Designing a nanobody against a toxin from Methylovulum psychrotolerans

The target is a toxin from Methylovulum psychrotolerans, or possibly one domain of it: MGRYLFSNQAAADLADLYCYGYAHHGEQQADAYAESLRQTCHLLADYPLMNRERHEFMPPVHIHHHQQHLIVYRVEFDHIVIVRFLHNRMDIQRHLEDQYDS

The starting nanobody, numbered sequentially like the target: QVQLQESGGGLEQPGGSLRLSCATSGVSASRAFIGWYRQAPGKQRELVATFVGRVMTIYADFVEGRFTISRDNAKNTVYLQMNGLRPEDTAVYYCHALVRDSDGRALRHYWGQGTQVTVSS

The two are predicted to dock like this:
């Protein structure tokens, strides 16, 4: 059974998407979407290499498409780290760059 | 209006336990995106544990199974049970809620004033 963990930014992203869904579609739909994300995070933890490593980003990341969002993650020795949840139309490069030195 | 009030902090020895409480008003503890962050001196505020609606809880890596988030919906209170305390857990612990702004255009962070947890040998 694989483990997954959230970065601080991924936790904030999840909060944003949940509150958006709650406000626009109601609690039941927000809960259902969050549950589908939870199940997908478990799947990615069990099969971390199902998405190829994207070397056009530094550090390289894996990206999984889930409905209206992208799940950006890194693979560690015995777990994955969910780095971001980004809306499908966001500029991935721009949103990942802010954590690099200099 | 959203208000968050933490309590339960204090001084403890390594290996000890504390239970933090966050009394909430203006946001339901059962239906909010609500949880705990901490900030040590000179460090950035970091997630400890949070509820995501009624669906799931998430924990930061450093918790390592030592802390448990829970809630009492009748009292509108969220708890953090902290066991196996270590000196590196020394920080101000903040209750946090994320709710949509009244005009619907932005998400707003609400923070309590914080409660100090100090773990010293």

Every structure and outcome here is a prediction, and none rests on a binding measurement.

What happens with A32G+R54N, in the binder's CDR1 and CDR2 loops? The design ranks higher and becomes the parent sequence, on which the next step builds. R54 forms salt bridges with the target's E27 and D31, whereas N54 only grazes D31. Position 32 goes from no stable contact to brushing E27. Meanwhile the binder's L107 gains the target's Y18 and Y22, and its R100 leaves A23. Giving up salt bridges can evidently accompany progress, though neither substitution can be credited alone.

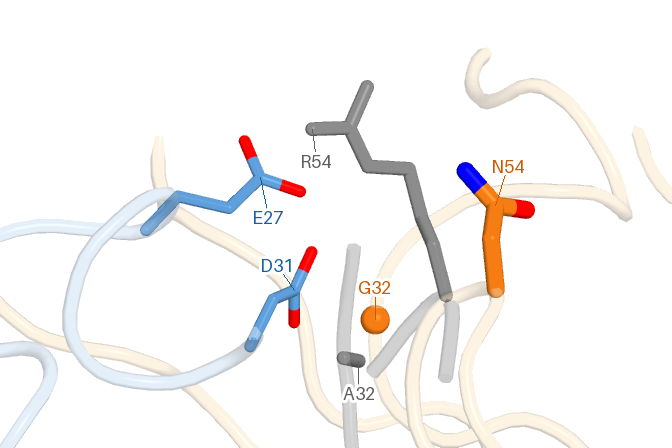
A32G+R54N near the target's E27 and D31, with old side chains gray, new ones orange and target residues blue. These views use one predicted model apiece and draw its polar contacts as dashes; the text follows the consensus of the predictions, so the two can differ.

How does V52N, in CDR2, fare? By the model, it is far less likely to bind, and it is dropped. V52 rests against the target's Y18, while the asparagine variant has no reliable placement. A polar amide may be a poor replacement for a compact, branched hydrocarbon here.

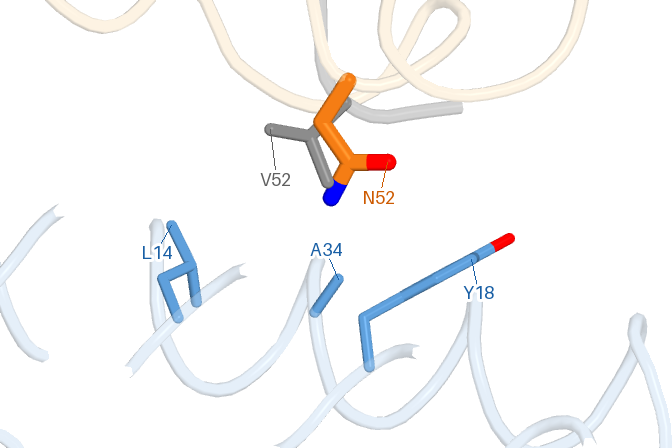
V52N with the target's L14, Y18 and A34.

What does a ring do further along CDR2, in V55F? The ranking stays about level, so the parent sequence stands. V55 lies against the target's helical D31, A34, E35 and R38. Phenylalanine keeps the first three and meets R38 through a backbone hydrogen bond. There seems to be room for bulk, but no net reward for a ring.

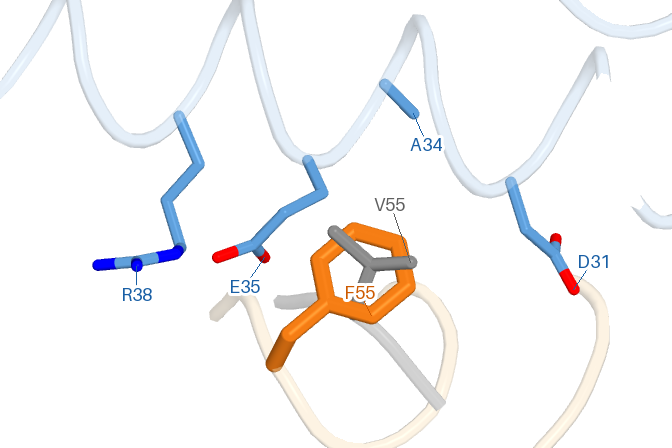
V55F with the target's D31, A34, E35 and R38.

And isoleucine at the same place, V55I? This ranks higher and is carried forward. I55 also lies against D31, A34 and E35, with a backbone hydrogen bond to R38, and the binder's G104 gains a backbone hydrogen bond to the target's Y22. Since phenylalanine has the same partners, these alone cannot explain the gain. Perhaps a slightly longer branched chain fits the helix more snugly.

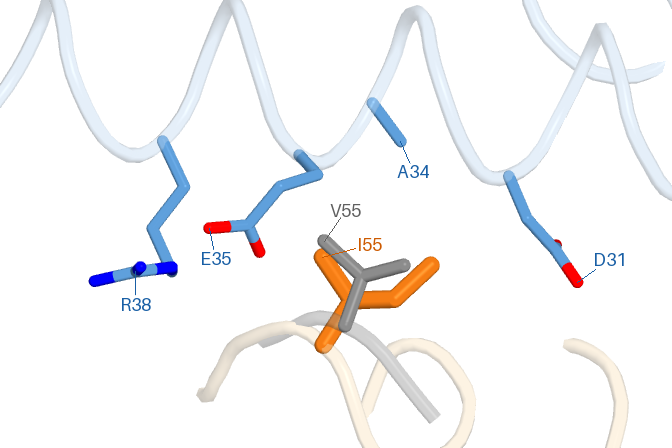
V55I with the target's D31, A34, E35 and R38.

What follows from F33I, in CDR1? The design ranks far lower and is set aside. F33 covers L14, A15 and Y18 on a target helix, while isoleucine trades L14 for C19. The binder shifts, and its L47, Y59 and D61 lose their hold on the target's N8, F6 and L5, respectively. The broad ring probably seats the whole nanobody in a way that isoleucine cannot.

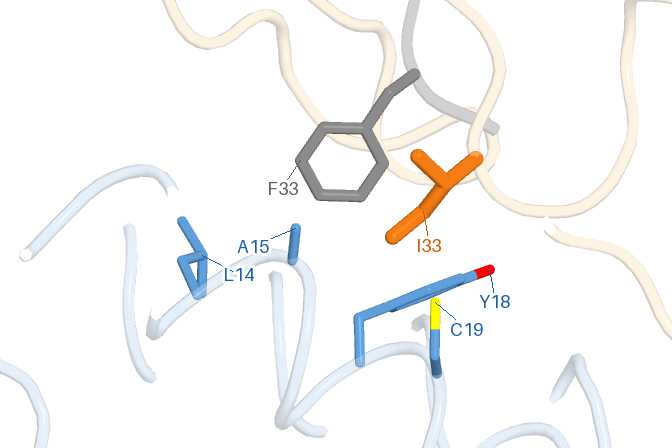
F33I with the target's L14, A15, Y18 and C19.

How do V52L+R100F, in CDR2 and CDR3, perform together? Binding is far less likely, by the model, and neither is kept. In the parent sequence, V52 grazes the target's L14, and R100 both leans on and hydrogen-bonds to Y22. The variant has no dependable pose. Leucine may crowd its site, and phenylalanine cannot make arginine's side-chain hydrogen bond, but the effects cannot be separated.

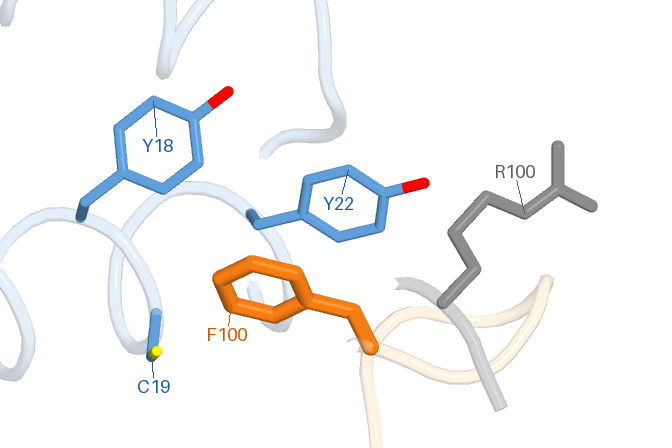
R100F with the target's Y18, C19 and Y22.

What about F33L+R100S at two of those positions? The pair ranks lower and goes no further. Leucine keeps the target's A15 and Y18 but misses L14, and serine hardly reaches the Y22 that arginine engaged. The binder shifts, breaking the backbone bond between its Y59 and the target's F6. Either smaller side chain could be responsible.

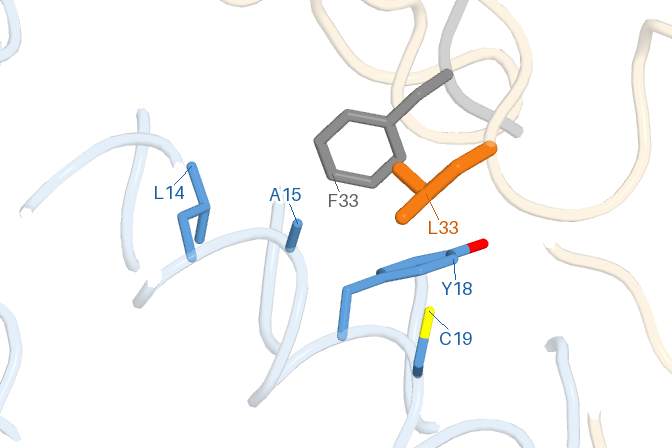
F33L with the target's L14, A15, Y18 and C19.

Where does F33G+G104L, in CDR1 and CDR3, lead? It leads to a far lower rank and is discarded. No convincing pose remains to compare with F33's cover of L14, A15 and Y18, or G104's backbone bond to Y22. Glycine removes the ring altogether, a plausible cause, although leucine may also restrict CDR3.

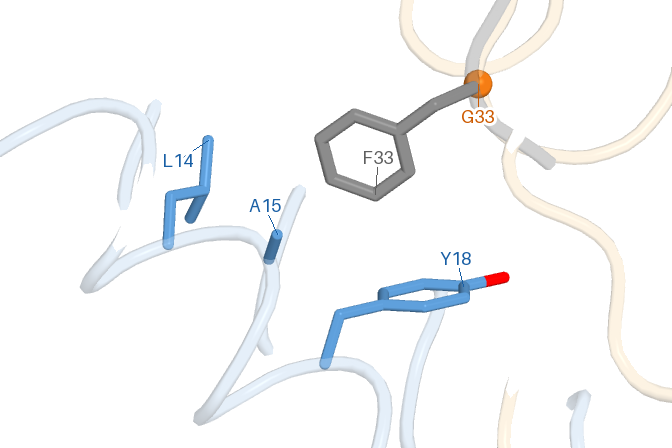
F33G, laid onto the earlier design's pose, with the target's L14, A15 and Y18.

What if G104L is paired with a CDR2 substitution, as T57S+G104L? By the model this is less likely to bind, so the parent sequence remains. Position 57 makes no lasting contact either way, and L104 loses glycine's bond to the target's Y22 without finding another partner. Loop shape may be involved. The milder decline suggests that F33G contributed to the previous result.

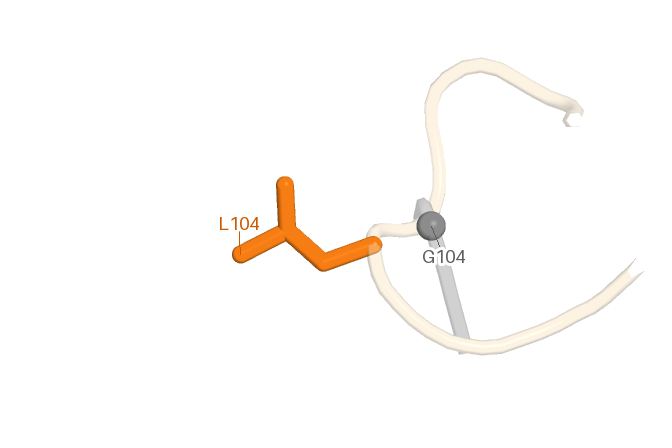
G104L, with the old binder laid onto the new pose and no target residue near enough to draw.

How does CDR3 respond to L98H+L107I? The design ranks far lower and is not retained. L98 touches the target's A15 and C19, but histidine keeps only A15. L107 spans Y18, C19 and Y22, but isoleucine keeps only C19. The binder moves, and its R31 loses a salt bridge to E27. Together, the leucines appear to supply the greasy surface and reach that this helix needs.

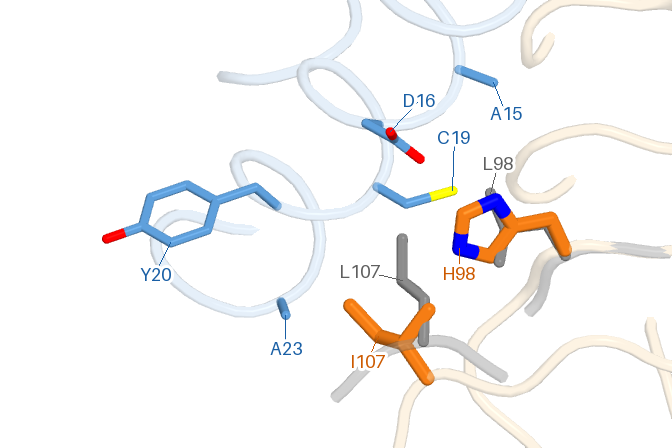
L98H+L107I, with the old binder laid onto the new pose, near the target's A15, D16, C19, Y20 and A23.

What comes of Y59A, in CDR2? It ranks lower and is left behind. Alanine preserves the backbone-to-backbone hydrogen bond with F6 in a target strand, yet the binder's I55 slips off D31 and A34. The tyrosine side chain may support the loop indirectly.

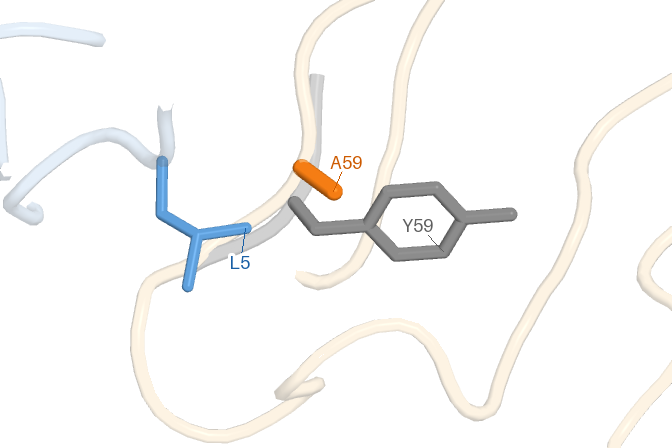
Y59A beside the target's L5.

What does swapping positive residues in CDR1, R31K, do? The model finds this design more likely to bind, and it becomes the parent sequence. Arginine's salt bridge with the target's E27 gives way to a glancing lysine contact, and the G104 bond to Y22 disappears. The contacts do not explain the gain, but they suggest that neither bond is essential.

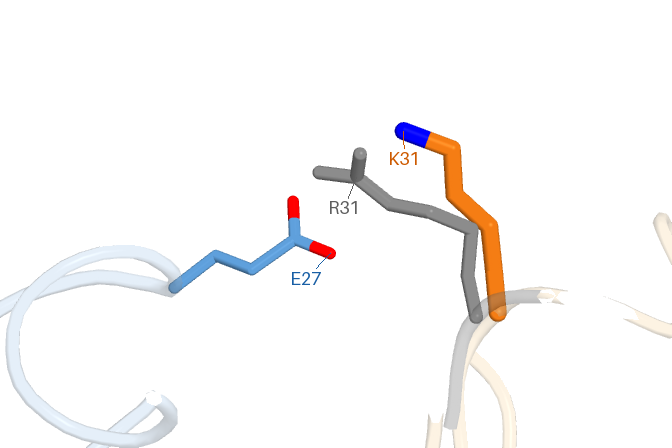
R31K beside the target's E27.

What is the effect of G53R+V99A, in CDR2 and CDR3? The pair ranks higher and is adopted. G53 has no regular partner, whereas arginine lies against the target's Y18, E27 and D31, hydrogen-bonding to the tyrosine and forming salt bridges with both acids. Position 99 has no stable contact before or after. A long, positive side chain suits this aromatic and acidic patch and probably drives the gain, though it is not tested alone.

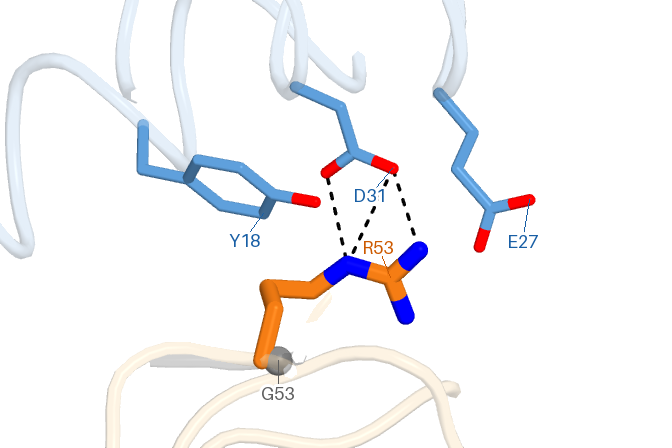
G53R with the target's Y18, E27 and D31.

How does CDR2 take two shorter side chains, I55V+I58V? The rank is lower, and both isoleucines stay. V55 loses the target's D31 while keeping A34, E35 and R38, and V58 keeps F6 but loses A11. Each lacks just one carbon, which seems to cost reach, in line with the earlier comparison at 55.

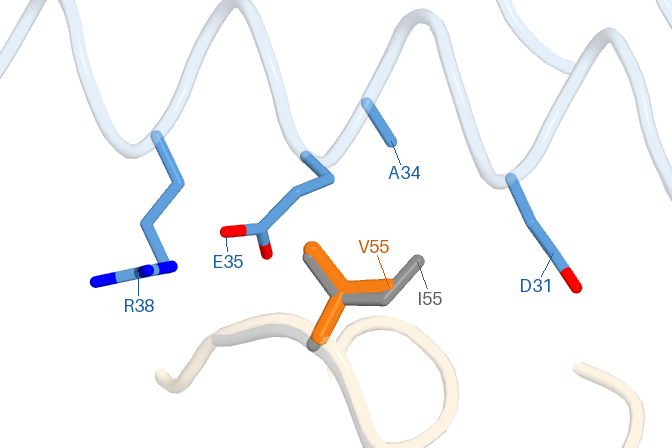
I55V with the target's D31, A34, E35 and R38.

What about an acid and a large ring there, I55D+I58W? This is far less likely to bind, by the model, and is rejected. With no trustworthy pose, neither I55's helix contacts nor I58's contacts with F6 and A11 have a counterpart. Aspartate may be repelled by the target's D31 and E35, and tryptophan may be too bulky.

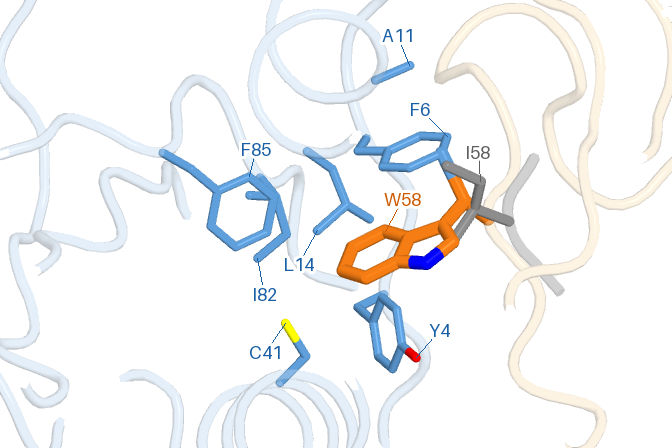
I58W with the target's Y4, F6, A11, L14, C41, I82 and F85.

What does F33I+G104S do with R53 in place? It ranks far lower, leaving the parent sequence unchanged. Isoleucine holds only the target's Y18, giving up L14 and A15, while serine has no steady contact where glycine brushed Y22. The binder's R53 also loses its hydrogen bond to Y18. F33I produced a similarly large drop alone, making it the likelier cause.

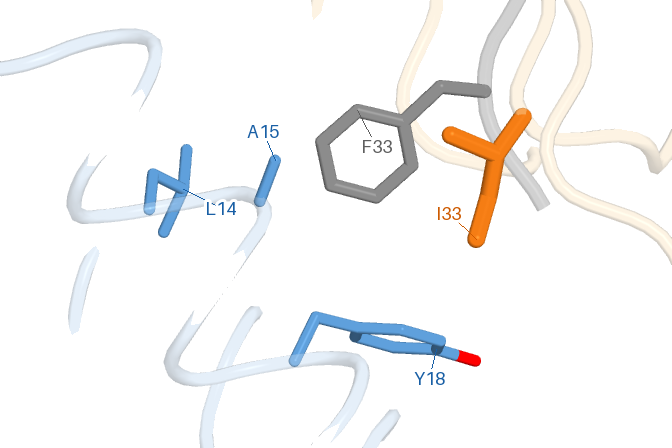
F33I with the target's L14, A15 and Y18.

How does M56Q+Y59L, both in CDR2, turn out? The design falls far lower in rank and is abandoned. M56 touches the target's L14 and R38. Glutamine keeps R38 and hydrogen-bonds to Y4, but leaves L14. L59 retains the backbone bond to F6. The new polar bond may not repay the lost hydrophobic contact, and removing Y59 already proved costly alone.

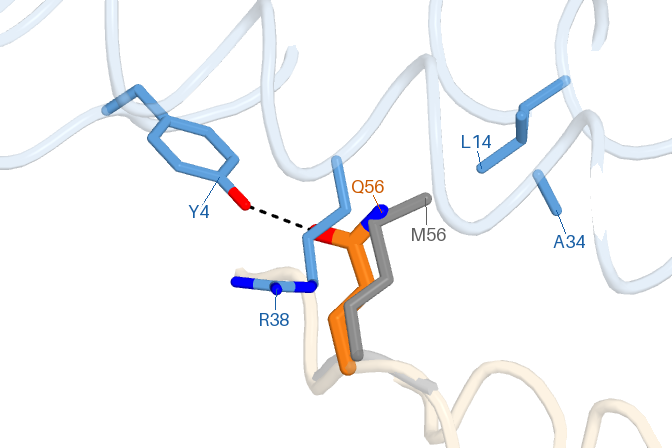
M56Q with the target's Y4, L14, A34 and R38.

What results from I58V+H109F, in CDR2 and CDR3? By the model, binding is less likely, and the pair is not taken up. Phenylalanine settles against the target's A15, which histidine only skims, but valine again keeps F6 and loses A11. This hints that length matters at 58, although H109F could share the blame.

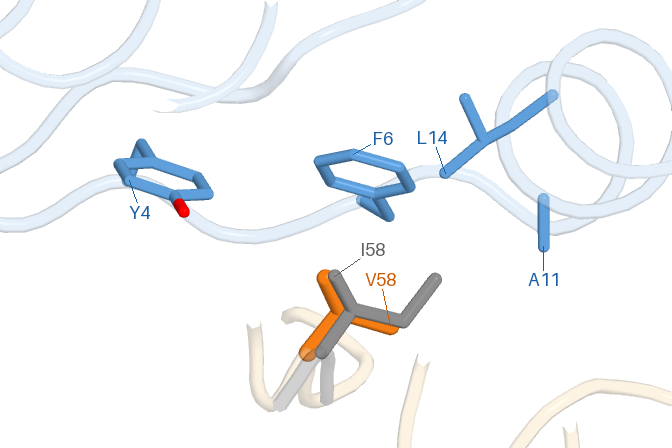
I58V with the target's Y4, F6, A11 and L14.

And I55E+A106F, in the same two loops? They rank far lower and are not carried forward. Glutamate keeps none of I55's steady contacts with the target's D31, A34, E35 and R38. F106 reaches A23, where alanine only brushed Y22, and the binder's R53 no longer lies against E27. As with aspartate, repulsion from the acidic helix is a plausible explanation, though neither acid is tested alone.

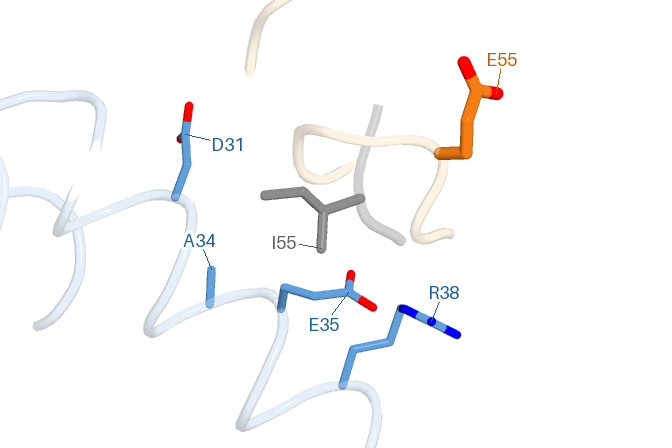
I55E with the target's D31, A34, E35 and R38.

The best design overall carries R31K+A32G+G53R+R54N+V55I+V99A and ranks far higher than the start, with a confidently predicted interface: QVQLQESGGGLEQPGGSLRLSCATSGVSASKGFIGWYRQAPGKQRELVATFVRNIMTIYADFVEGRFTISRDNAKNTVYLQMNGLRPEDTAVYYCHALARDSDGRALRHYWGQGTQVTVSS

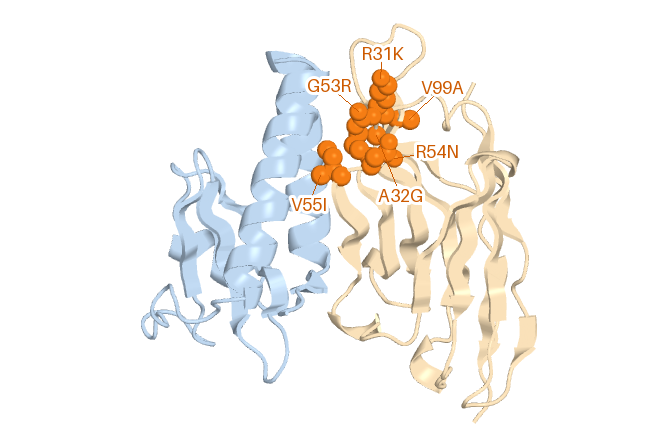
The final complex, with the target pale blue, the binder pale orange and side chains that differ from the start as orange spheres.

So what does this target want from a binder? The predictions favor hydrophobic cover of the helix bearing its L14, A15, Y18 and C19, supplied by the binder's F33 ring and by leucines at 98 and 107, with R100 against the target's Y22. They favor positive charge facing the target's E27 and D31, where the binder's R53 bridges both and, in the final model, K31 bridges E27.

In CDR2 they favor valine at 52, isoleucine at 55 against the target's D31 to R38 stretch, methionine at 56 against L14 and R38, isoleucine at 58 against F6 and A11, and tyrosine at 59, whose backbone pairs with F6. The framework completes the modelled interface, with the binder's R45, E46 and L47 around the target's N8, and its D61 meeting L5, F6, R74 and V81.

The predictions argue most directly against giving up the ring at 33, putting asparagine at 52 or trimming Y59. More tentatively, since the evidence comes from paired substitutions, they disfavor acids at 55, a shorter or much bulkier residue at 58, glutamine at 56, and replacing G104 or the leucines at 98 and 107.